# Editing a minibinder against a putative Campylobacter antitoxin

An arginine, with its long side chain and positively charged tip, stands out on one helix of our target, the putative antitoxin component of a Campylobacter toxin-antitoxin system. The site around it is mostly helical and mixes polar groups with hydrophobic patches. All structures and outcomes here come from computation, not from experiment.

Target sequence (possibly one domain of the protein): MYNKRNLQRLELISKKIDAIQQICKIGVEKALADELRDRPAIIMHLISCNEQLQKIQDSGDIDILSIFAPSDIAGFRGIRNASAHDYEGLNLAIVQSVVSDYLPSIKQNIDKFLKNKI

Starting binder, 92 residues: NVRAERKAPGELYTLADIEVLIKELEQVLEAAKKTGNIALTMMVAGLLEFLKELFEKVKKSGSKIKADQLGKLAGPVHDAMDKAKEKVKALQ

The two are predicted to dock like this:
Amino acid sequence: MYNKRNLQRLELISKKIDAIQQICKIGVEKALADELRDRPAIIMHLISCNEQLQKIQDSGDIDILSIFAPSDIAGFRGIRNASAHDYEGLNLAIVQSVVSDYLPSIKQNIDKFLKNKI
Amino acid sequence: NVRAERKAPGELYTLADIEVLIKELEQVLEAAKKTGNIALTMMVAGLLEFLKELFEKVKKSGSKIKADQLGKLAGPVHDAMDKAKEKVKALQ
Repeated sequence: MYNKRNLQRLELISKKIDAIQQICKIGVEKALADELRDRPAIIMHLISCNEQLQKIQDSGDIDILSIFAPSDIAGFRGIRNASAHDYEGLNLAIVQSVVSDYLPSIKQNIDKFLKNKI
Repeated sequence: NVRAERKAPGELYTLADIEVLIKELEQVLEAAKKTGNIALTMMVAGLLEFLKELFEKVKKSGSKIKADQLGKLAGPVHDAMDKAKEKVKALQ
């Protein structure tokens, strides 16, 4: 029996990843080079994903939280911390790695879990 | 100095096990910083932050989180730490 609010949080994370992937259809490097529109949007969506993940963690729902690998959680935390502390400290290569190397499997795991729960 | 034990499948994690894992992860973080690899350092710092938050939540809750549930998170954290240790060795 899963908390409906946490299922909604998972769905929101999946939708935010969709938005990032749509922005990055032109290429992840090209999207991140656009400091006026695409880069801020990608970073905002990543921060939003972390906010939802934090709320799931705060709820104490370990079964839902375990959908995420610890490296996925660490990556979201790293981007949030760099963004909050110093914008110049944000390494765009790290953002590119998260978007290209981590987000596809995260989305797959969320969508698989939600499909099985109807 | 400090080495956490990776529990076998089916073995349970205690708060003491998590505390040892935190201490080893702190050592890995310092080693990662010395490599100069920012991505590796951020990853290890994020793992450490997550694990410390888990430890504090379990400690405050009076162990409401069951031992088998604790392992669902701690085991994979240990695995991620081991991968980070391998990267630190490769960069030294």

That arginine is the target's R77, and the binder approaches the site with its helices 2 and 3. Each variant edits the binder and is compared with the baseline, meaning the best design so far.

1. Q: What do Q69F and P76M do in helix 3, where Q69 packs against the target's I62 and P76 against its P70?

A: The calculation strongly disfavors the pair, and the starting design remains the baseline. No reliable pose emerges. Both edits add hydrophobic bulk, but either could be responsible.

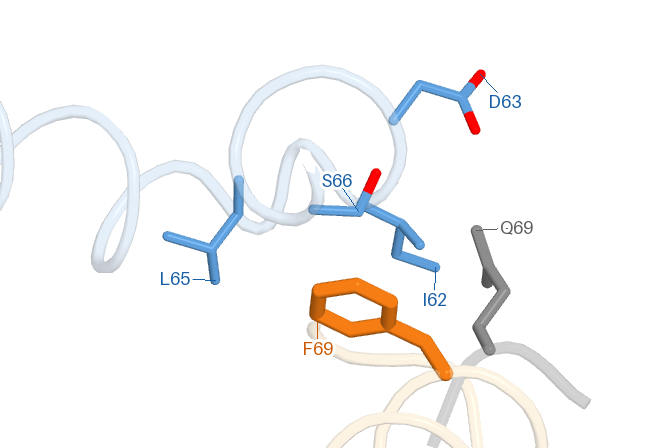
Q69F near the target's I62, D63, L65 and S66, with the old side chain gray, the new one orange and target residues blue. These views use one predicted model apiece and draw its polar contacts as dashes; a bond that most other predictions lack is treated as absent in the text.

2. Q: How do G46N and A80D fare? G46 in helix 2 only grazes the target's A74 and R77, and A80 in helix 3 makes no lasting contact.

A: Predicted affinity increases, and both edits enter the baseline. N46 packs against the target's A74 and R77 and hydrogen bonds to its N81. D80 rests on the target's S71, hydrogen bonding to its side chain and backbone. Two nearly idle positions now have polar partners, which probably explains the gain, though the credit cannot be divided.

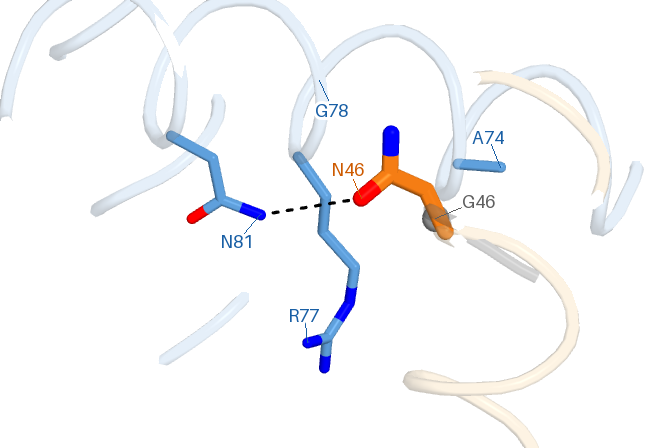
G46N with the target's A74, R77, G78 and N81.

3. Q: What if N46Q lengthens that new side chain while E53D shortens another in helix 2? E53 hydrogen bonds to the target's Q57 and forms a salt bridge with its R77.

A: The result is a large predicted loss. Q46 keeps the asparagine's contacts and adds the target's G78. D53 still reaches the target's Q57, but its salt bridge is gone, and the binder's F50 no longer packs on R77. Aspartate may be too short to hold the arginine, although Q46 could also contribute.

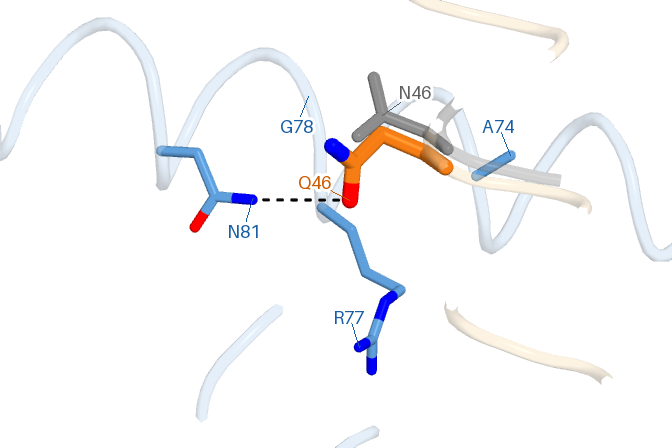
N46Q with the target's A74, R77, G78 and N81.

4. Q: Is there room for the aromatic rings of M43W and K66F? M43 in helix 2 brushes the target's A74, and K66 in helix 3 lies against its I62.

A: Predicted affinity decreases sharply, with no dependable placement of the binder. A rigid ring may fit poorly where a flexible chain sat, but neither edit is tested alone.

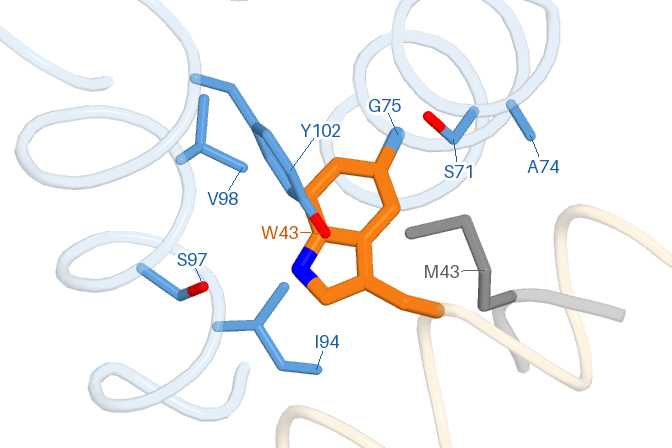
M43W among target residues including S71, A74, G75 and Y102.

5. Q: What happens with two arginines, E53R and L73R? E53 binds the target's Q57 and R77, while L73 in helix 3 lightly touches its I62, S66 and P70.

A: This variant is heavily disfavored by the calculation, and its pose is uncertain. R53 would put a positive charge beside the target's R77, and R73 another by a largely nonpolar patch. Either could be costly.

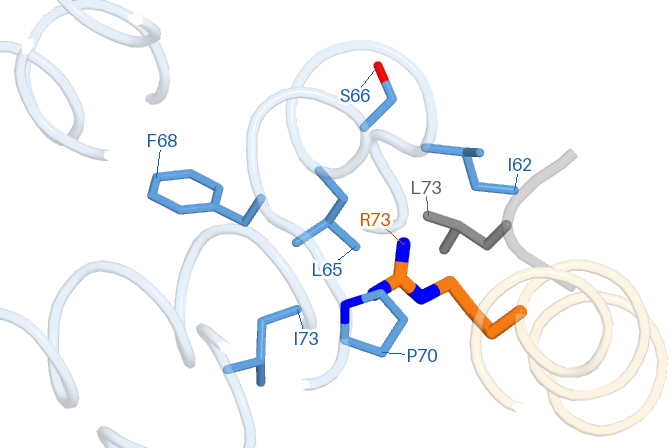
L73R near target residues including I62, L65, S66 and P70.

6. Q: How does the helix 2 pair L47I and E53M compare? L47 packs on the target's P70, and E53 has its polar links to the target's Q57 and R77.

A: A large predicted loss follows, without a trustworthy pose. Methionine cannot form the salt bridge, and isoleucine branches closer to the backbone than leucine, which might spoil the fit against the proline.

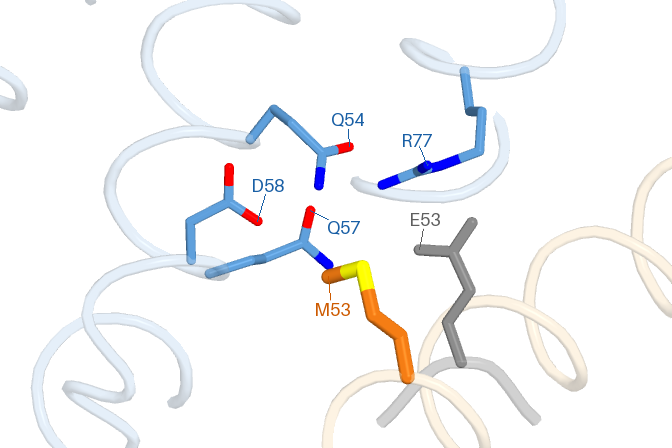
E53M with the target's Q54, Q57, D58 and R77.

7. Q: What does K57I do alone, replacing a helix 2 lysine that forms a salt bridge with the target's D58?

A: Predicted affinity decreases, so the lysine stays for now. I57 packs on the target's Q57, and some packing appears elsewhere, including the binder's F50 on the target's P70. However, the bridge to D58 goes, and the target's R77 loses both a salt bridge from the binder's E49 and its contact with F50. The new packing apparently fails to cover those costs.

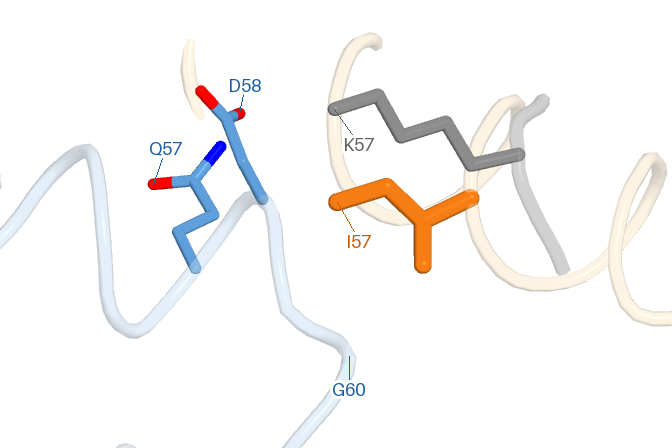
K57I with the target's Q57, D58 and G60.

8. Q: What about E49K with P76Q? E49 in helix 2 forms a salt bridge with the target's R77, and P76 sits on its P70.

A: The calculation disfavors this by a wide margin and settles on no convincing pose. Reversing a charge beside the arginine is a plausible cause, but the glutamine's share is unknown.

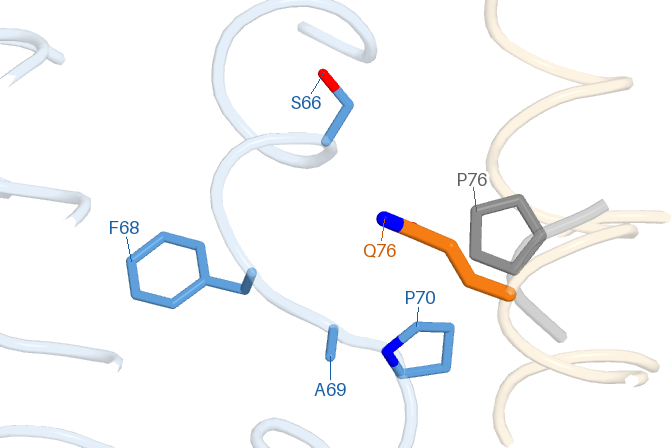
P76Q with the target's S66, F68, A69 and P70.

9. Q: How do L47V and K72M fare, given that L47 packs on the target's P70 and K72, in helix 3, has no persistent target contact?

A: Predicted affinity falls steeply, and the binder cannot be placed with confidence. Valine may be too short to reach the proline, though an effect of M72 cannot be excluded.

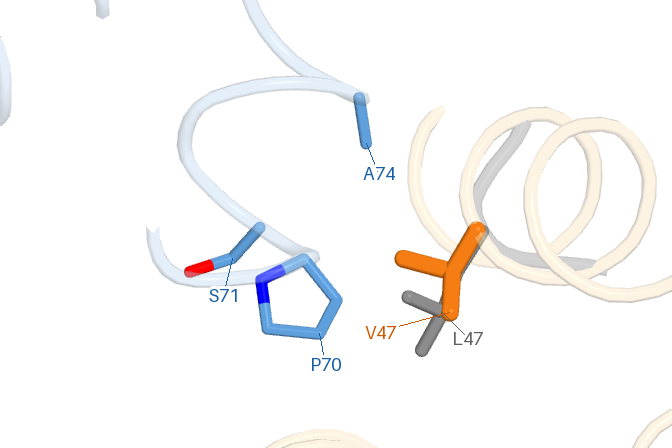
L47V with the target's P70, S71 and A74.

10. Q: What comes of L47G with L73R? L47 rests on the target's P70, while L73 skims that proline and the target's I62 and S66.

A: The pair brings a large predicted loss and no reliable pose. Glycine removes a packing side chain and tends to destabilize helices, while arginine adds charge, so the hydrophobic face may suffer at both positions.

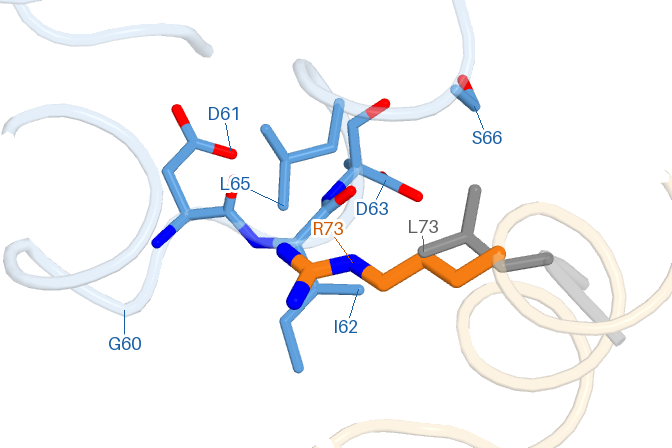
L73R, laid onto the earlier design's pose, near target residues including I62, D63, L65 and S66.

11. Q: What happens when K57I is combined with P76R? K57 pairs with the target's D58, and P76 packs on its P70.

A: This variant is favored by the calculation, and both edits are carried forward. I57 again packs on the target's Q57. R76 keeps the P70 contact and hydrogen bonds to the target's backbone at S66 and F68. The binder's K66 and Q69 also gain hydrogen bonds, to the target's G60 backbone and D63 respectively. Since K57I alone is a predicted loss, P76R makes the difference, probably because its long chain delivers hydrogen bond donors to backbone carbonyls.

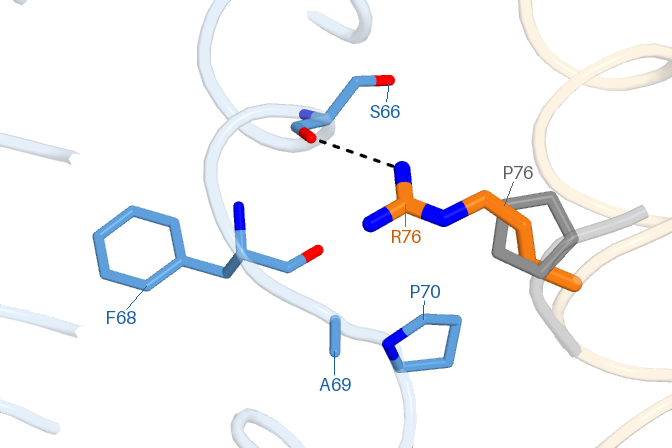
P76R with the target's S66, F68, A69 and P70.

12. Q: What do the conservative edits L70V and R76K do? L70 in helix 3 just reaches the target's I62, and R76 has the contacts described above.

A: Predicted affinity is essentially unchanged, and the baseline stands. V70 touches the target's I62 just as lightly. K76 keeps the P70 packing and the S66 backbone bond, but loses the bond to F68, while other contacts come and go. Lysine seems able to do much of arginine's job here.

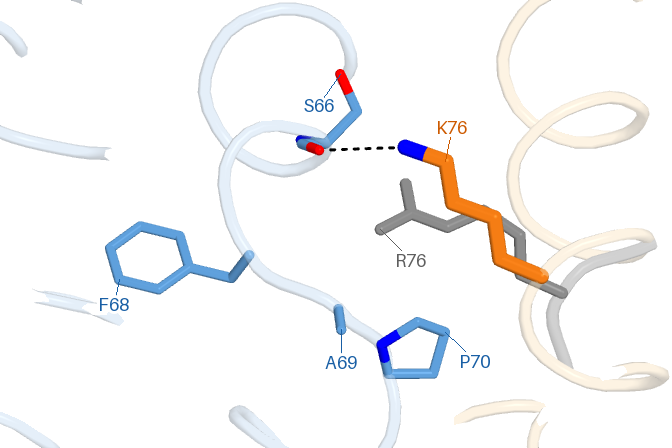
R76K with the target's S66, F68, A69 and P70.

13. Q: What is the effect of L47K alone, at the leucine that packs on the target's P70?

A: Predicted affinity drops sharply, leaving no credible pose. This time one edit is responsible. A charged side chain probably suits the nonpolar proline contact poorly, and the paired isoleucine, valine and glycine variants are consistent with a preference for leucine's size and shape.

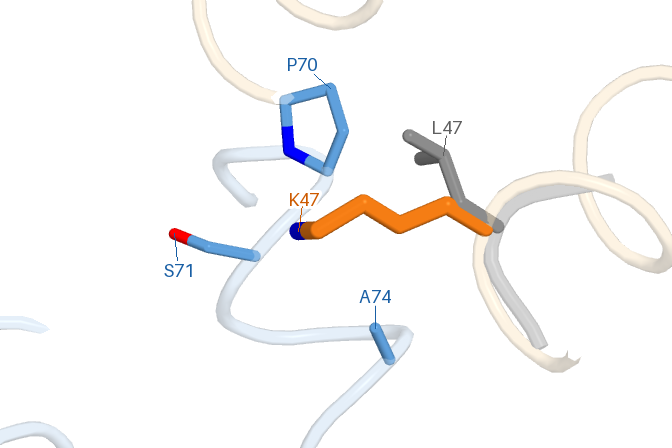
L47K with the target's P70, S71 and A74.

14. Q: How does F50Y perform with E53I? F50 in helix 2 packs against the target's Q57, P70, I73 and R77, and E53 binds two of these, Q57 and R77.

A: The calculation strongly disfavors the variant and gives no firm pose. Isoleucine can make neither of the glutamate's polar bonds, and tyrosine's hydroxyl may lack room or a partner. The two effects cannot be separated.

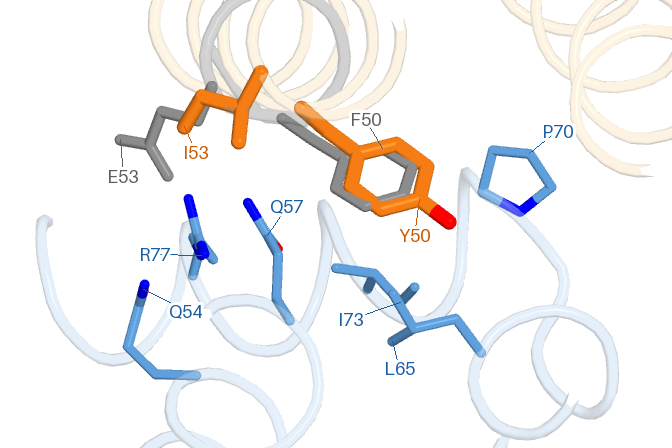
F50Y and E53I with the target's Q54, Q57, L65, P70, I73 and R77.

15. Q: What follows from N46S and R76W? N46 touches the target's A74 and R77 and bonds to its N81, while R76 lies on its P70 and bonds to its S66 and F68 backbone.

A: The predicted loss is large, and the pose is unresolved. Serine may fall short of the target's N81, and tryptophan lacks the flexible, charged tip that arginine and lysine share.

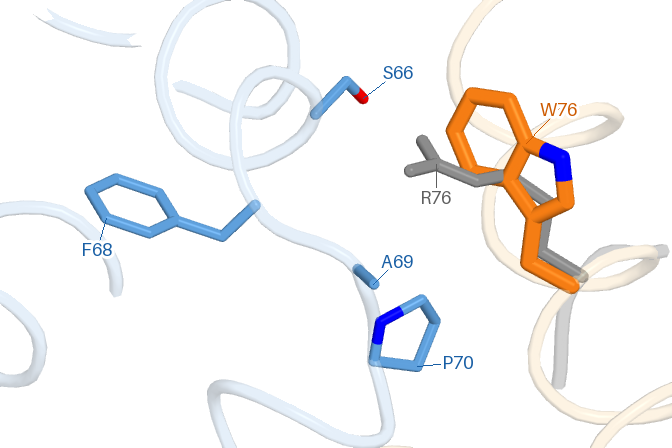
R76W, laid onto the earlier design's pose, with the target's S66, F68, A69 and P70.

16. Q: What do E53L and I57T do? Both original residues contact the target's Q57, and E53 also pairs with its R77.

A: Predicted affinity decreases greatly, with no dependable pose. Threonine offers less nonpolar surface than isoleucine, and leucine cannot form a salt bridge. Every variant that replaces E53 is a large predicted loss, which points to the glutamate, although each includes a second edit.

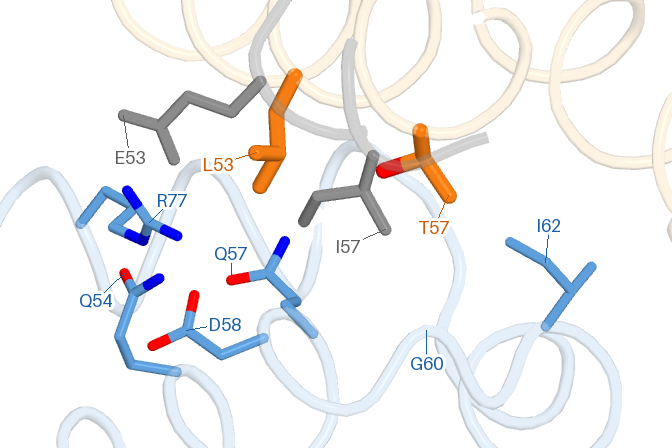
E53L and I57T with the target's Q54, Q57, D58, G60, I62 and R77.

17. Q: What does N46E do alone, where the asparagine packs on the target's A74 and R77 and hydrogen bonds to its N81?

A: It gives a predicted gain and joins the baseline. E46 retains those contacts, reaches the target's G78 and forms a salt bridge with R77, while the binder's E49 loses its own bridge to that arginine. The binder's F50 and L54 add packing on the target's L65 and Q57 respectively. Glutamate probably helps by combining reach with negative charge. Glutamine has the same reach, but its pairing with E53D prevents a clean comparison.

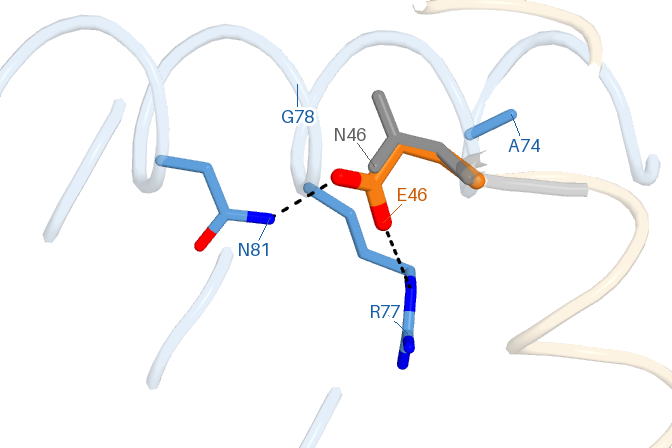
N46E with the target's A74, R77, G78 and N81.

That last variant is the best overall. With G46E, K57I, P76R and A80D, it has a confidently modelled interface and a large predicted gain over the start.

Final binder: NVRAERKAPGELYTLADIEVLIKELEQVLEAAKKTGNIALTMMVAELLEFLKELFEIVKKSGSKIKADQLGKLAGRVHDDMDKAKEKVKALQ

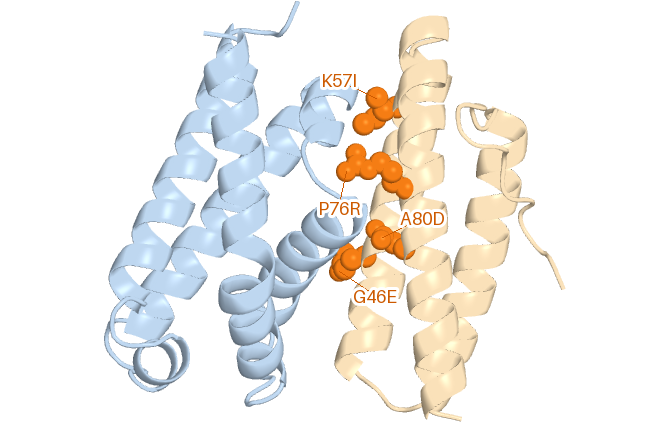
The whole final complex, with the target pale blue, the binder pale orange and side chains that differ from the start as orange spheres.

So what does this target want? The predictions favor glutamates at binder positions 46 and 53, both forming salt bridges with the target's R77 while hydrogen bonding to its N81 and Q57 respectively. Between them, the modelled interface relies on hydrophobic packing, with the binder's L47 on the target's P70 and its F50 across the target's Q57, L65, P70, I73 and R77.

On helix 3, the predictions favor a long, positive side chain at position 76, arginine or apparently lysine, to reach the target's backbone near S66. The binder's D80 supplies hydrogen bonds to the target's S71, though its benefit is never isolated. Isoleucine at binder position 57 is a predicted loss alone and is kept only alongside R76.

The clearest single edit to avoid is lysine at binder position 47. On the weaker evidence of paired edits, the predictions also disfavor smaller or beta-branched residues there, any tested replacement of the binder's E53, positive charge at its positions 49 and 73, and new aromatic bulk at 43, 66, 69 and 76.